# Reading a nanobody interface, one substitution at a time

The surface this binder covers lies near the start of the target chain, where helices, strands and loops together present a nonpolar patch edged by charged and polar side chains. The target is a two-component LuxR family transcriptional regulator from Pirellulaceae, and the sequence shown may be only one domain of it. The binder is a nanobody, a single antibody domain. Structures and binding effects alike are computed here, not measured, and they may be wrong.

Target sequence: MNAQIQSIVYVVDDDDVVLRAVVRCLEQVGHHVVPFRSAEDFLDQYQDNHVGCLVLDLCLTGMNGHRLQEELRERDICIPILFMSGHASIQDATQSFRMGAVDFLEKPLDIECLKRRVAAAIEKDRSRRKKKRRLDEIGRLIDGLTDREREIMRLVVDGMATKKIAHQLDISPKTVEVHRSNITKRMCVESVAQLVGMVTEYRLANES

Starting nanobody sequence: EVQLVESGGGLVQAGGSLRLSCVASGITIKGKFMAWYRQPPGNERDWVATITGDFTLYADSVKGRFTVSRDNAKNTLYLQMNSLEPEDTATYYCWDPIRSIWGQGTLVTVSS

A model of the two together, with the target as the first chain:
């Protein structure tokens, strides 16, 4: 039995007709869809532990769609958002994209378009979560190094030769080589070249 | 710990009725999204019904015949299945997707 869900599509709209149409459409093509009538209900129940996307009506009673988008950003939740609106304005679409929405759809919804845009949003989230897991793993490995190992790692990644590292830190070149071997083992890499690649990836992802 | 336990399956004649139960423990199901799915023999799991709050929705194949409901006092989700057809033969599962929890399922067999 498949014990885990691959992805979830969340739908927030206070119009039951729209909710029913979207759920039926997406479930028929194999998506697992979780509908909510309000942004508040979505926030109360949402857990950021599944690949997915959020199909979000812009004009909700209570907390509206842009307010929900802001709330998700404040909570550091990066689920892809596709807005729906019956009255699409350039201003509304512009604000949505500036705040990080991945798409903006006009009502009445084109069912085939909805299917394609949801599939694309899910793949975007899957890629983002995979990259985040990779970077988090690298970060944990770095945090597992001693302060001395981390210092030597920085110098190695910056291209400094063992002899220069030894001189700068006032230790023997043999001691530097022992540290480099330990760093390679703790970072779960087979070579200094792999170490440089891994740490460079991590540094670039953390530079905003 | 969170568990969902389905029961009420069995053998029934075409045209008959069954009521399935899904007892939840470790969570309160009041107002929350819950769903029924079914897996026919040798096939993929198909969506049957969704309930969240008072909002309910059904797959076309069961609309008008099946009713999903819940009893908050017993923390139990129900699926009332009427006018059963041989095509309804499947293992039925309740599902909480937010916590990624499935029950173990209950087998329904509809004989002609």
């Amino acid at each position: 039995m498949n014990a885990q869900i691959q992805s979830i599509v969340y739908v927030v709209d206070d119009d039951d007709v729209v909710l029913r149409a979207v759920v039926r459409c997406l479930e028929q093509v194999g998506h697992h869809v979780v509908p909510f009538r309000s942004a508040e209900d979505f926030l109360d129940q949402y857990q950021d532990n599944h690949v997915g996307c959020l199909v979000l009506d812009l004009c909700l009673t209570g907390m509206n769609g842009h307010r929900l988008q802001e709330e998700l950003r404040e909570r550091d939740i990066c689920i892809p958002i596709l807005f729906m609106s019956g009255h699409a304005s350039i201003q509304d679409a512009t604000q949505s994209f500036r705040m990080g929405a991945v798409d903006f759809l006009e009502k009445p919804l084109d069912i085939e378009c909805l299917k394609r845009r949801v599939a694309a949003a899910i793949e975007k989230d899957r890629s983002r979560r995979k990259k985040k897991r990779r970077l988090d793993e690298i970060g944990r490995l770095i945090d597992g190094l001693t302060d001395r190992e981390r210092e030597i790692m920085r110098l190695v990644v910056d291209g400094m030769a063992t002899k220069k590292i030894a001189h700068q830190l006032d230790i023997s070149p043999k001691t530097v080589e022992v540290h480099r071997s330990n760093i390679t083992k703790r970072m779960c890499v087979e070579s200094v070249a792999q170490l440089v690649g891994m740490v460079t990836e991590y540094r670039l992802a953390n530079e905003s | 710990e969170v568990q969902l336990v389905e029961s009420g399956g069995g053998l029934v004649q075409a045209g008959g009725s069954l009521r399935l139960s899904c007892v939840a423990s470790g969570i309160t199901i009041k107002g929350k999204f819950m769903a029924w799915y079914r897996q026919p023999p040798g096939n993929e799991r198909d969506w049957v019904a969704t309930i969240t709050g008072d909002f309910t929705l059904y797959a076309d194949s069961v609309k008008g015949r099946f009713t999903v409901s819940r009893d908050n006092a017993k923390n139990t989700l129900y699926l009332q299945m009427n006018s059963l057809e041989p095509e309804d033969t499947a293992t039925y599962y309740c599902w909480d997707p937010i916590r990624s929890i499935w029950g173990q399922g209950t087998l329904v067999t509809v004989s002609s």

Residues are numbered sequentially along each chain, not by an antibody scheme. On the target, helix residues D16, L19, R20, V23, R24 and E27 sit beside strand residues H32 to F36, with loop residues such as I5, Q47 and H50 around them. In the starting model, binder F33 (CDR1) rests on target V34 and P35, F55 (CDR2) reaches D16, L19, R20, P35 and R37, and W95 (CDR3) covers I5 and H32. Binder D60, in the framework, forms a salt bridge with target R24.

Each variant below is compared with the parent sequence, meaning the best design so far. A variant predicted to bind better becomes the new parent. Try to answer each question before reading on.

## 1. F33Y, F55Y and R99Y

Three binder positions become tyrosine. F33 packs against target V34 and P35, and its backbone hydrogen-bonds to Q45. F55 covers D16, L19, R20, P35 and R37, while R99 in CDR3 only grazes Q47. Rate F33Y, F55Y and R99Y together: helpful, harmful or neutral?

Harmful, by a large predicted margin, so the parent sequence stands. The model finds no reliable placement for the variant, and no new contacts can be read. One possible cost is the polar hydroxyl that tyrosine brings to position 33, which faces nonpolar V34 and P35. The three substitutions are not separated.

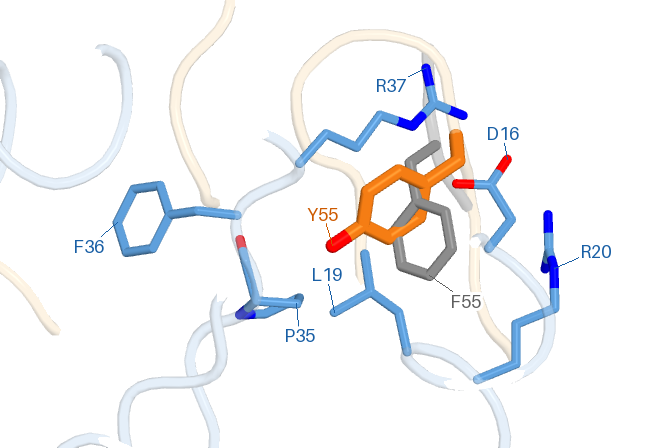
Close-up of F55Y laid onto the earlier design's pose, with the old side chain in gray, the new one in orange and target residues D16, L19, R20, P35, F36 and R37 in blue. The close-ups each come from a single predicted structure, whose polar contacts are dashed; some don't hold up in repeat predictions, and the text doesn't count them.

## 2. T52V, F55V and S100Q

Two substitutions fall in CDR2 and one in CDR3. T52 makes only slight contact with target P35, F55 holds its broad contact from D16 to R37, and S100 hydrogen-bonds to H50. Is the combined effect on affinity positive, negative or null?

Negative, and strongly so in the prediction; the parent sequence is kept. The new side chains have no dependable position in the model. Valine is smaller than phenylalanine and has no aromatic ring, so F55V probably gives up contact surface, though its share of the loss is unknown.

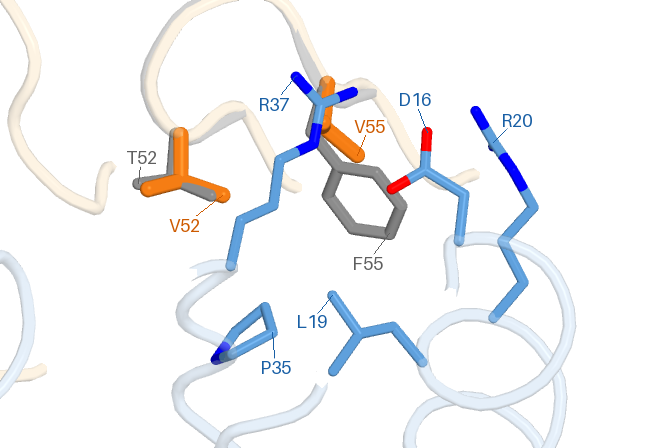
Close-up of F55V and T52V laid onto the earlier design's pose, with target residues D16, L19, R20, P35 and R37.

## 3. F33D and I98S

F33 again leaves its place against target V34 and P35, this time for an acid. In CDR3, I98, which packs against Q45 and Q47, becomes serine. If both substitutions were adopted, would they be worth keeping for binding?

No; binding is predicted to decline sharply, and the parent sequence does not change. The modelled complex is too uncertain to show what D33 or S98 touches. A negative charge is a poor match for nonpolar V34 and P35, which may explain part of the result, but I98S could also contribute.

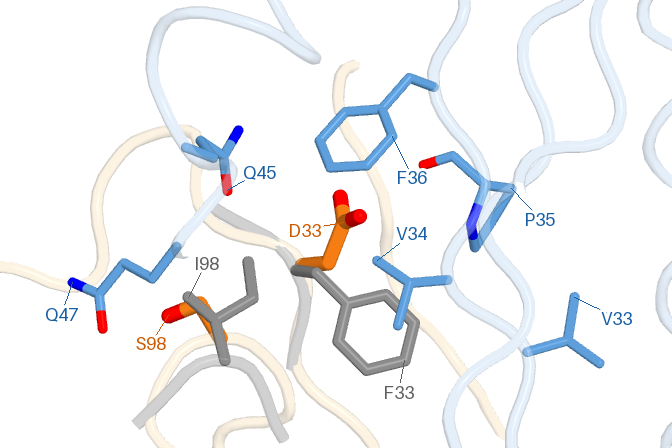
Close-up of I98S and F33D laid onto the earlier design's pose, with target residues V33, V34, P35, F36, Q45 and Q47.

## 4. P97A

This is a single change in CDR3. P97 packs against target V34, and its backbone hydrogen-bonds to H50. Does the P97A variant lose affinity for the target?

Yes, a plain loss is predicted, so proline stays in the parent sequence. Because the variant has no trustworthy pose, the contacts cannot say why. What the trial does isolate is the substitution itself: in this parent, alanine at 97 is predicted to be the weaker choice.

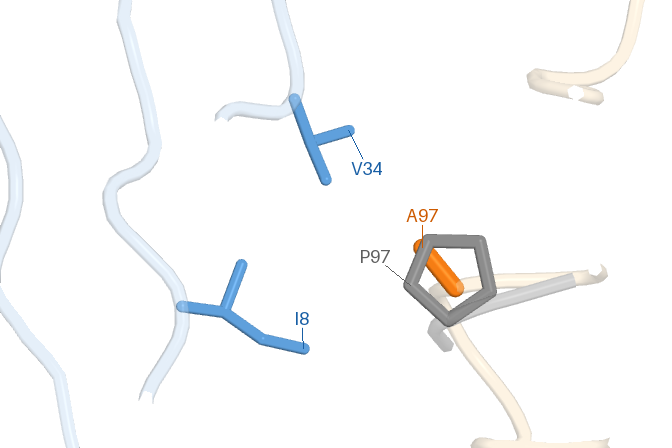
Close-up of P97A, with target residues I8 and V34.

## 5. T52G and I98T

T52 lightly touches target P35, and I98 packs against Q45 and Q47. Glycine replaces the first and threonine the second. Is it correct to say that this variant outperforms the parent sequence in binding the target?

Incorrect; it is predicted to fall far behind, and neither substitution is carried forward. No clear interface emerges from the model. Threonine is smaller and more polar than isoleucine, so it may cover less of the target at 98, but the change at 52 came with it and the two effects cannot be divided.

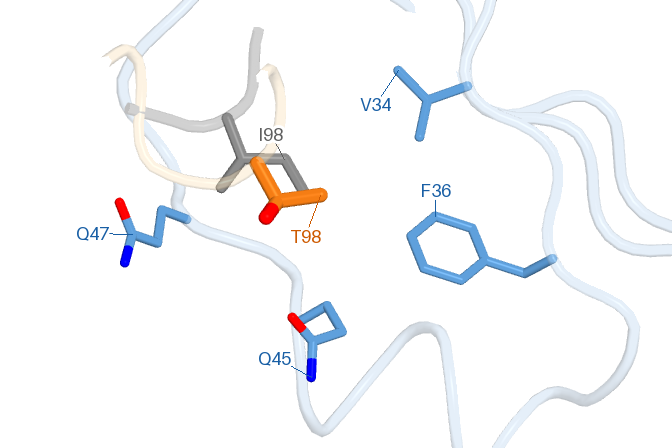
Close-up of I98T, with target residues V34, F36, Q45 and Q47.

## 6. F33E

Here F33 changes alone. It is the CDR1 residue whose ring lies against target V34 and P35 and whose backbone bonds to Q45. Rate F33E: does it help, hurt or leave binding unchanged?

It hurts, and the predicted drop is large; the parent sequence keeps F33. The model does not place E33 with any confidence. Since nothing else differs, the loss belongs to this substitution, and the likely reason is a charged side chain facing nonpolar target residues.

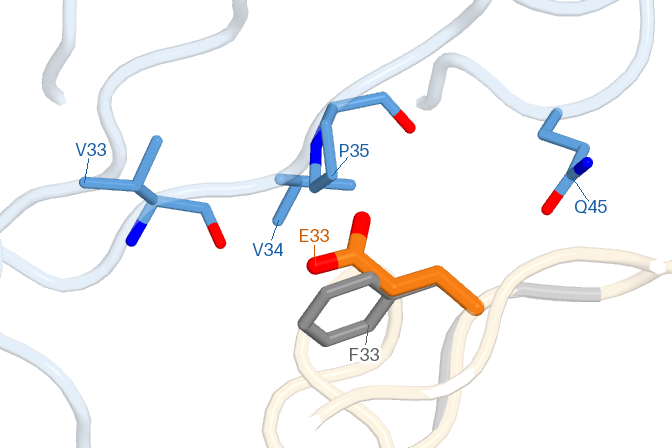
Close-up of F33E laid onto the earlier design's pose, with target residues V33, V34, P35 and Q45.

## 7. L57D

L57, in CDR2, packs against target R20, V23 and R24. The substitution exchanges a nonpolar side chain for a negatively charged one. Is its effect on affinity positive, negative or null?

Positive: the variant is predicted to bind better, and D57 enters the parent sequence. D57 still packs against R20 and now forms salt bridges with both R20 and R24. Elsewhere, the side chain of T52 gains a hydrogen bond to the backbone of target P35. The probable reason is charge, with an acid now facing two arginines.

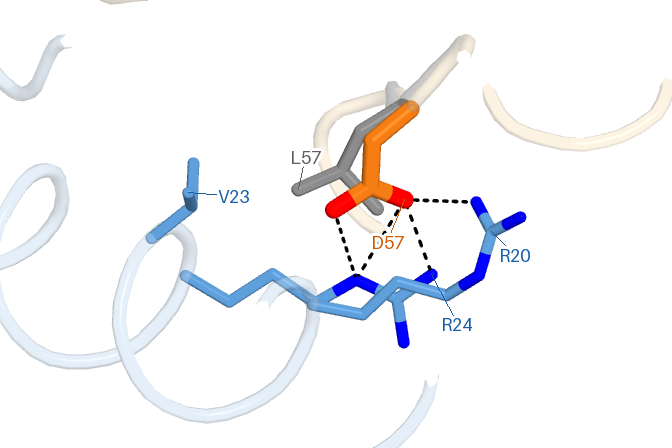
Close-up of L57D, with target residues R20, V23 and R24.

## 8. Y58T and P97A

With D57 in place, two more positions change. Y58, in CDR2, barely meets target R24. P97 packs against V34, as before, and again becomes alanine. If the pair were adopted, would it be worth keeping for binding?

Yes, binding is predicted to improve, and both T58 and A97 join the parent sequence. The backbone of T58 now hydrogen-bonds to R24, while A97 has only faint contact with I8, V34 and H50. The new bond may help, but the pair is not separated. P97A was predicted to hurt when made alone in an earlier parent, so its effect may depend on its surroundings.

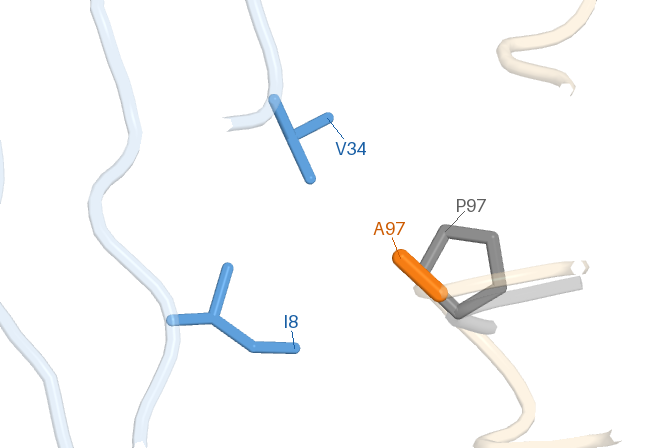
Close-up of P97A, with target residues I8 and V34.

## 9. F33L, F55W and A97P

F33 and F55 hold the CDR1 and CDR2 contacts already described. A97, which only skims target I8, V34 and H50, returns to proline. Does this variant lose affinity for the target?

Yes, heavily, according to the prediction, and the parent sequence remains as it was. The model offers no believable pose to compare. Tryptophan is larger than phenylalanine and may not fit where F55 sits, but F33L and A97P are equally open to blame.

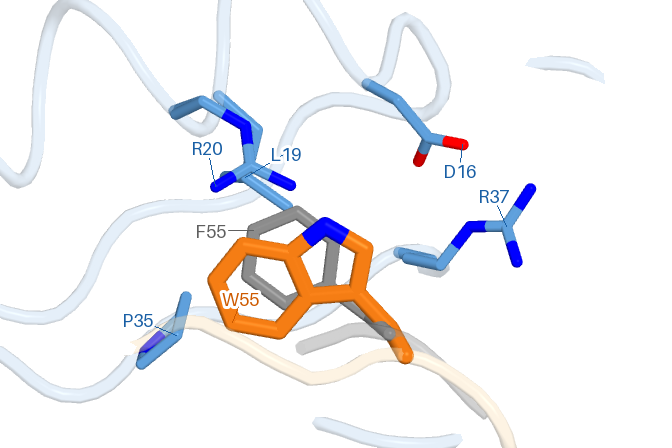
Close-up of F55W, with target residues D16, L19, R20, P35 and R37.

## 10. F55W, D57S and S100A

F55 spans target D16 through R37, D57 holds salt bridges with R20 and R24, and S100 hydrogen-bonds to H50. All three are replaced. Is it correct to say that the variant outperforms the parent sequence?

Incorrect; it is predicted to be much weaker, and none of the substitutions is retained. The new contacts cannot be made out. Serine has no charge, so the salt bridges of D57 cannot form, which is a plausible part of the cost alongside the other two changes.

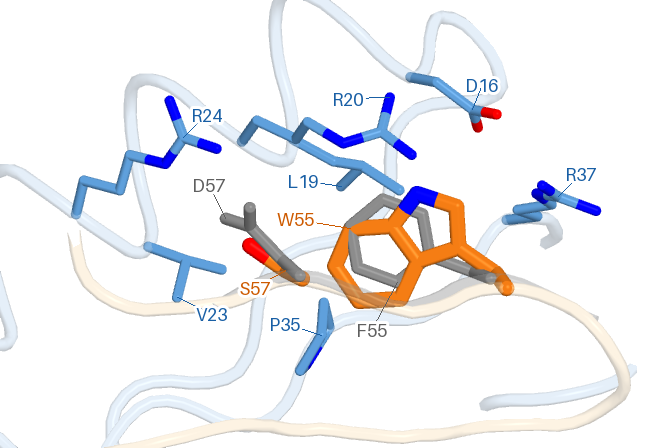
Close-up of F55W and D57S laid onto the earlier design's pose, with target residues D16, L19, R20, V23, R24, P35 and R37.

## 11. K32R, F55Y and W95M

One substitution falls in each CDR. K32 packs against target Q45, F55 covers its usual group of residues, and W95 packs against I5, I8 and H32. Rate the combination: helpful, harmful or neutral?

Harmful, with a large predicted loss, so the parent sequence carries on. Again there is no firm pose to interpret. Methionine lacks the broad aromatic surface of tryptophan, so W95M may weaken the contact with I5, I8 and H32. K32R and F55Y were changed too, and nothing here tells them apart.

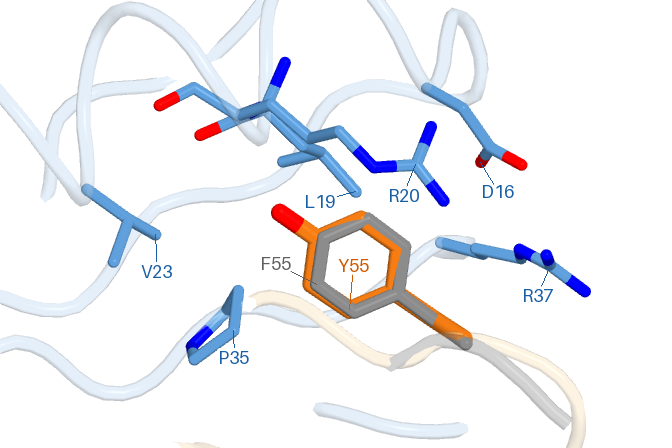
Close-up of F55Y laid onto the earlier design's pose, with target residues D16, L19, R20, V23, P35 and R37.

## 12. D57I, A97W and I98L

D57 bridges target R20 and R24, A97 makes little contact, and I98 packs against Q45 and Q47. All three become larger or similarly sized nonpolar residues. Is the effect on affinity positive, negative or null?

Null, as far as the prediction shows, and the parent sequence is unchanged. I57 packs against R20, V23 and R24 without a salt bridge. W97 reaches I8, Y10, V34, F36 and Q45, while L98 keeps only Q47. The backbone bond from F33 to Q45 disappears. New nonpolar contact may offset the lost charge pairing and hydrogen bond.

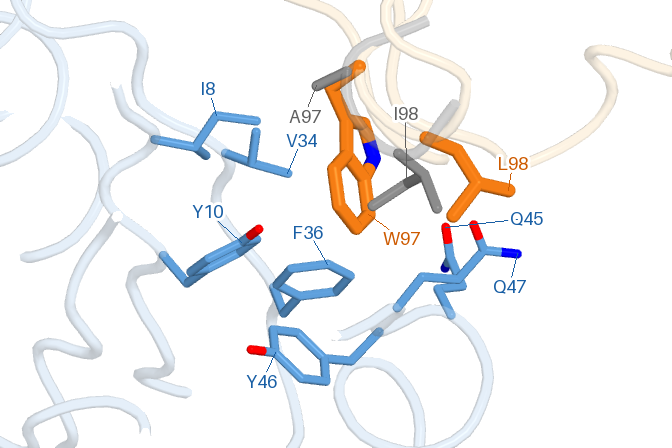
Close-up of A97W and I98L, with target residues I8, Y10, V34, F36, Q45, Y46 and Q47.

## 13. F55Y, R99Q and S100A

F55 keeps its wide CDR2 contact, R99 lightly touches target Q47, and S100 hydrogen-bonds to H50. If this set were adopted, would it be worth keeping for binding?

No; a steep decline is predicted, and the parent sequence holds its place. The variant's interface is left unresolved. Alanine's side chain cannot hydrogen-bond, so S100A may cost the link to H50, but F55Y or R99Q could matter as much.

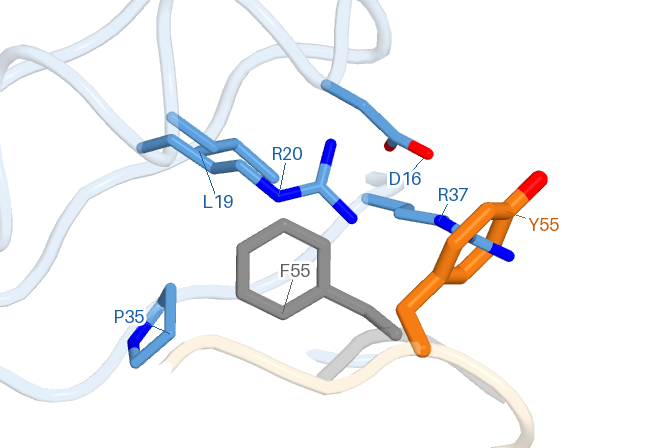
Close-up of F55Y laid onto the earlier design's pose, with target residues D16, L19, R20, P35 and R37.

## 14. T52A

T52 now does more than it did at the start: its side chain hydrogen-bonds to the backbone of target P35, and it packs against F36. Only this residue changes. Does the T52A variant lose affinity for the target?

Yes, and the predicted loss is large; T52 remains in the parent sequence. The model gives A52 no secure position. This substitution stands alone, and the likeliest reason is the missing hydroxyl, without which the side chain cannot make the bond to P35.

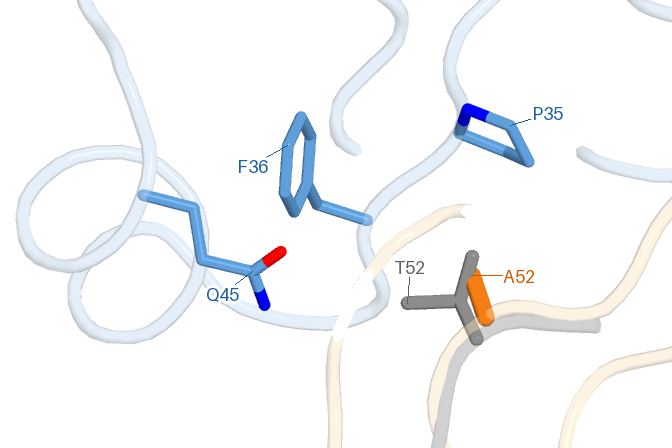
Close-up of T52A, with target residues P35, F36 and Q45.

## 15. R99T

R99 sits in CDR3 and has only marginal contact with target Q47. Threonine is shorter and uncharged. Is it correct to say that the R99T variant outperforms the parent sequence in binding?

Incorrect; the two are predicted to perform about equally, and the parent sequence keeps R99. T99 has no steady contact with the target. W95 gains packing against V34, while R45 and Y93 lose theirs against M1. A small effect makes sense for a residue that contributed so little contact.

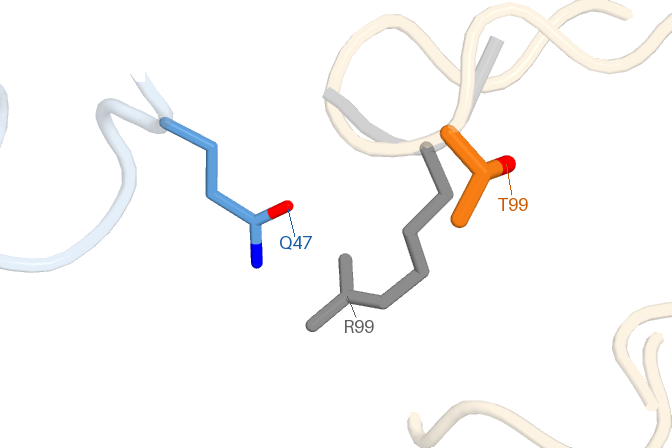
Close-up of R99T, with target residue Q47.

## 16. T52S, I98Y and R99K

T52 bonds to the backbone of target P35 and packs against F36, I98 packs against Q45 and Q47, and R99 only brushes Q47. Rate the three substitutions together: helpful, harmful or neutral?

Helpful, by prediction, so S52, Y98 and K99 all enter the parent sequence. S52 keeps the side-chain bond to P35, and Y98 keeps its packing while adding a hydrogen bond to Q47. K99 still hardly meets Q47. W95 and A97 now pack against V34, although Y37 loses its bond to H32, and R45 and Y93 lose contact with M1. Tyrosine's ability to combine packing with a polar bond may help, but the three changes are not isolated.

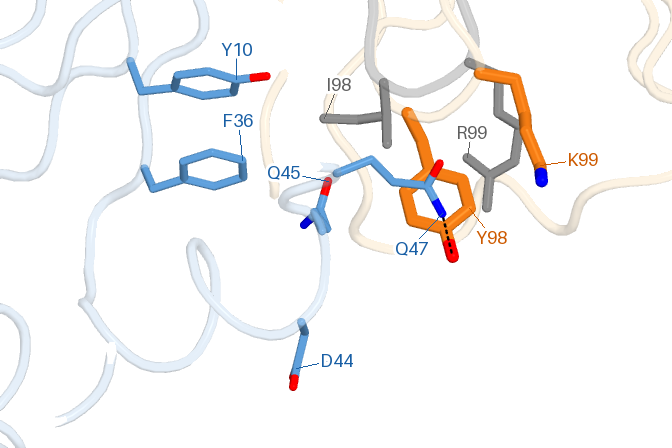
Close-up of I98Y and R99K, with target residues Y10, F36, D44, Q45 and Q47.

## 17. D57Q, T58Q and Y98H

D57 packs against target R20 and R24 and bridges both, T58 touches R24 lightly, and Y98 packs against Q45 and Q47 with a hydrogen bond to Q47. Is the effect of replacing all three positive, negative or null?

Negative, with a large predicted loss, and the parent sequence is kept. No settled set of contacts appears. Glutamine is polar but uncharged, so it cannot replace D57's salt bridges. That may account for some of the loss, with T58Q and Y98H also in play.

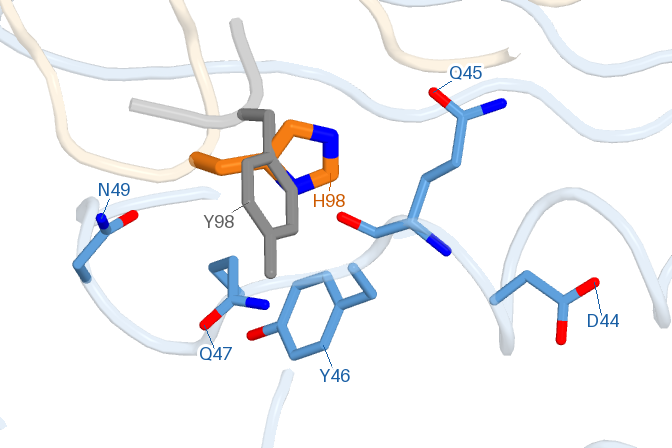
Close-up of Y98H, with target residues D44, Q45, Y46, Q47 and N49.

## The design that results

The best design is the parent sequence left standing after variant 17. It carries T52S, L57D, Y58T, P97A, I98Y and R99K, and it is predicted to bind far better than the starting nanobody.

Final nanobody sequence: EVQLVESGGGLVQAGGSLRLSCVASGITIKGKFMAWYRQPPGNERDWVATISGDFTDTADSVKGRFTVSRDNAKNTLYLQMNSLEPEDTATYYCWDAYKSIWGQGTLVTVSS

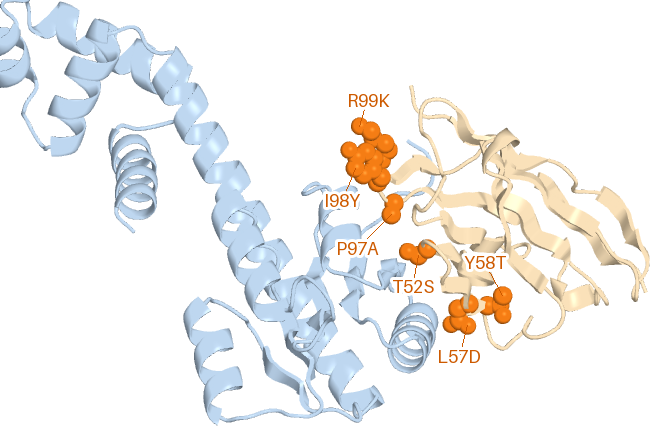
The whole final complex, with the target in pale blue, the binder in pale orange and the side chains that differ from the start shown as orange spheres.

## What this target wants from a binder

The predictions favor an aromatic, uncharged residue at binder position 33, against target V34 and P35. Glutamate alone is predicted to be very costly there; tyrosine, aspartate and leucine also appear in poor variants, but always with other changes. Phenylalanine is likewise favored at 55, facing D16, L19, R20 and P35. Tyrosine, valine and tryptophan all accompany large predicted losses, though none is tested alone.

Position 52 favors a small side chain with a hydroxyl that can bond to the backbone of P35. Serine and threonine fit that description, and alanine alone does not. At 57, an acid suits target R20 and R24, and L57D is a clear single-substitution gain. Isoleucine is tolerated in one combination, so charge may not be the only workable answer.

In CDR3, W95 provides broad contact with I5, I8, H32 and V34 and is best left in place. Tyrosine at 98 appears in the final design, bonded to Q47, while serine, threonine and histidine occur only in poor combinations. S100 is worth keeping for its bond to H50, although its replacements are never isolated. Position 99 seems forgiving, since threonine alone changes little.

Position 97 calls for caution. Alanine is predicted to hurt in one parent and belongs to an improved pair in another, so a substitution is best judged again when its surroundings change. Above all, the predictions advise against placing charge on the nonpolar patch, removing the hydroxyl at 52, or giving up the acid facing the arginines without new contact to replace it.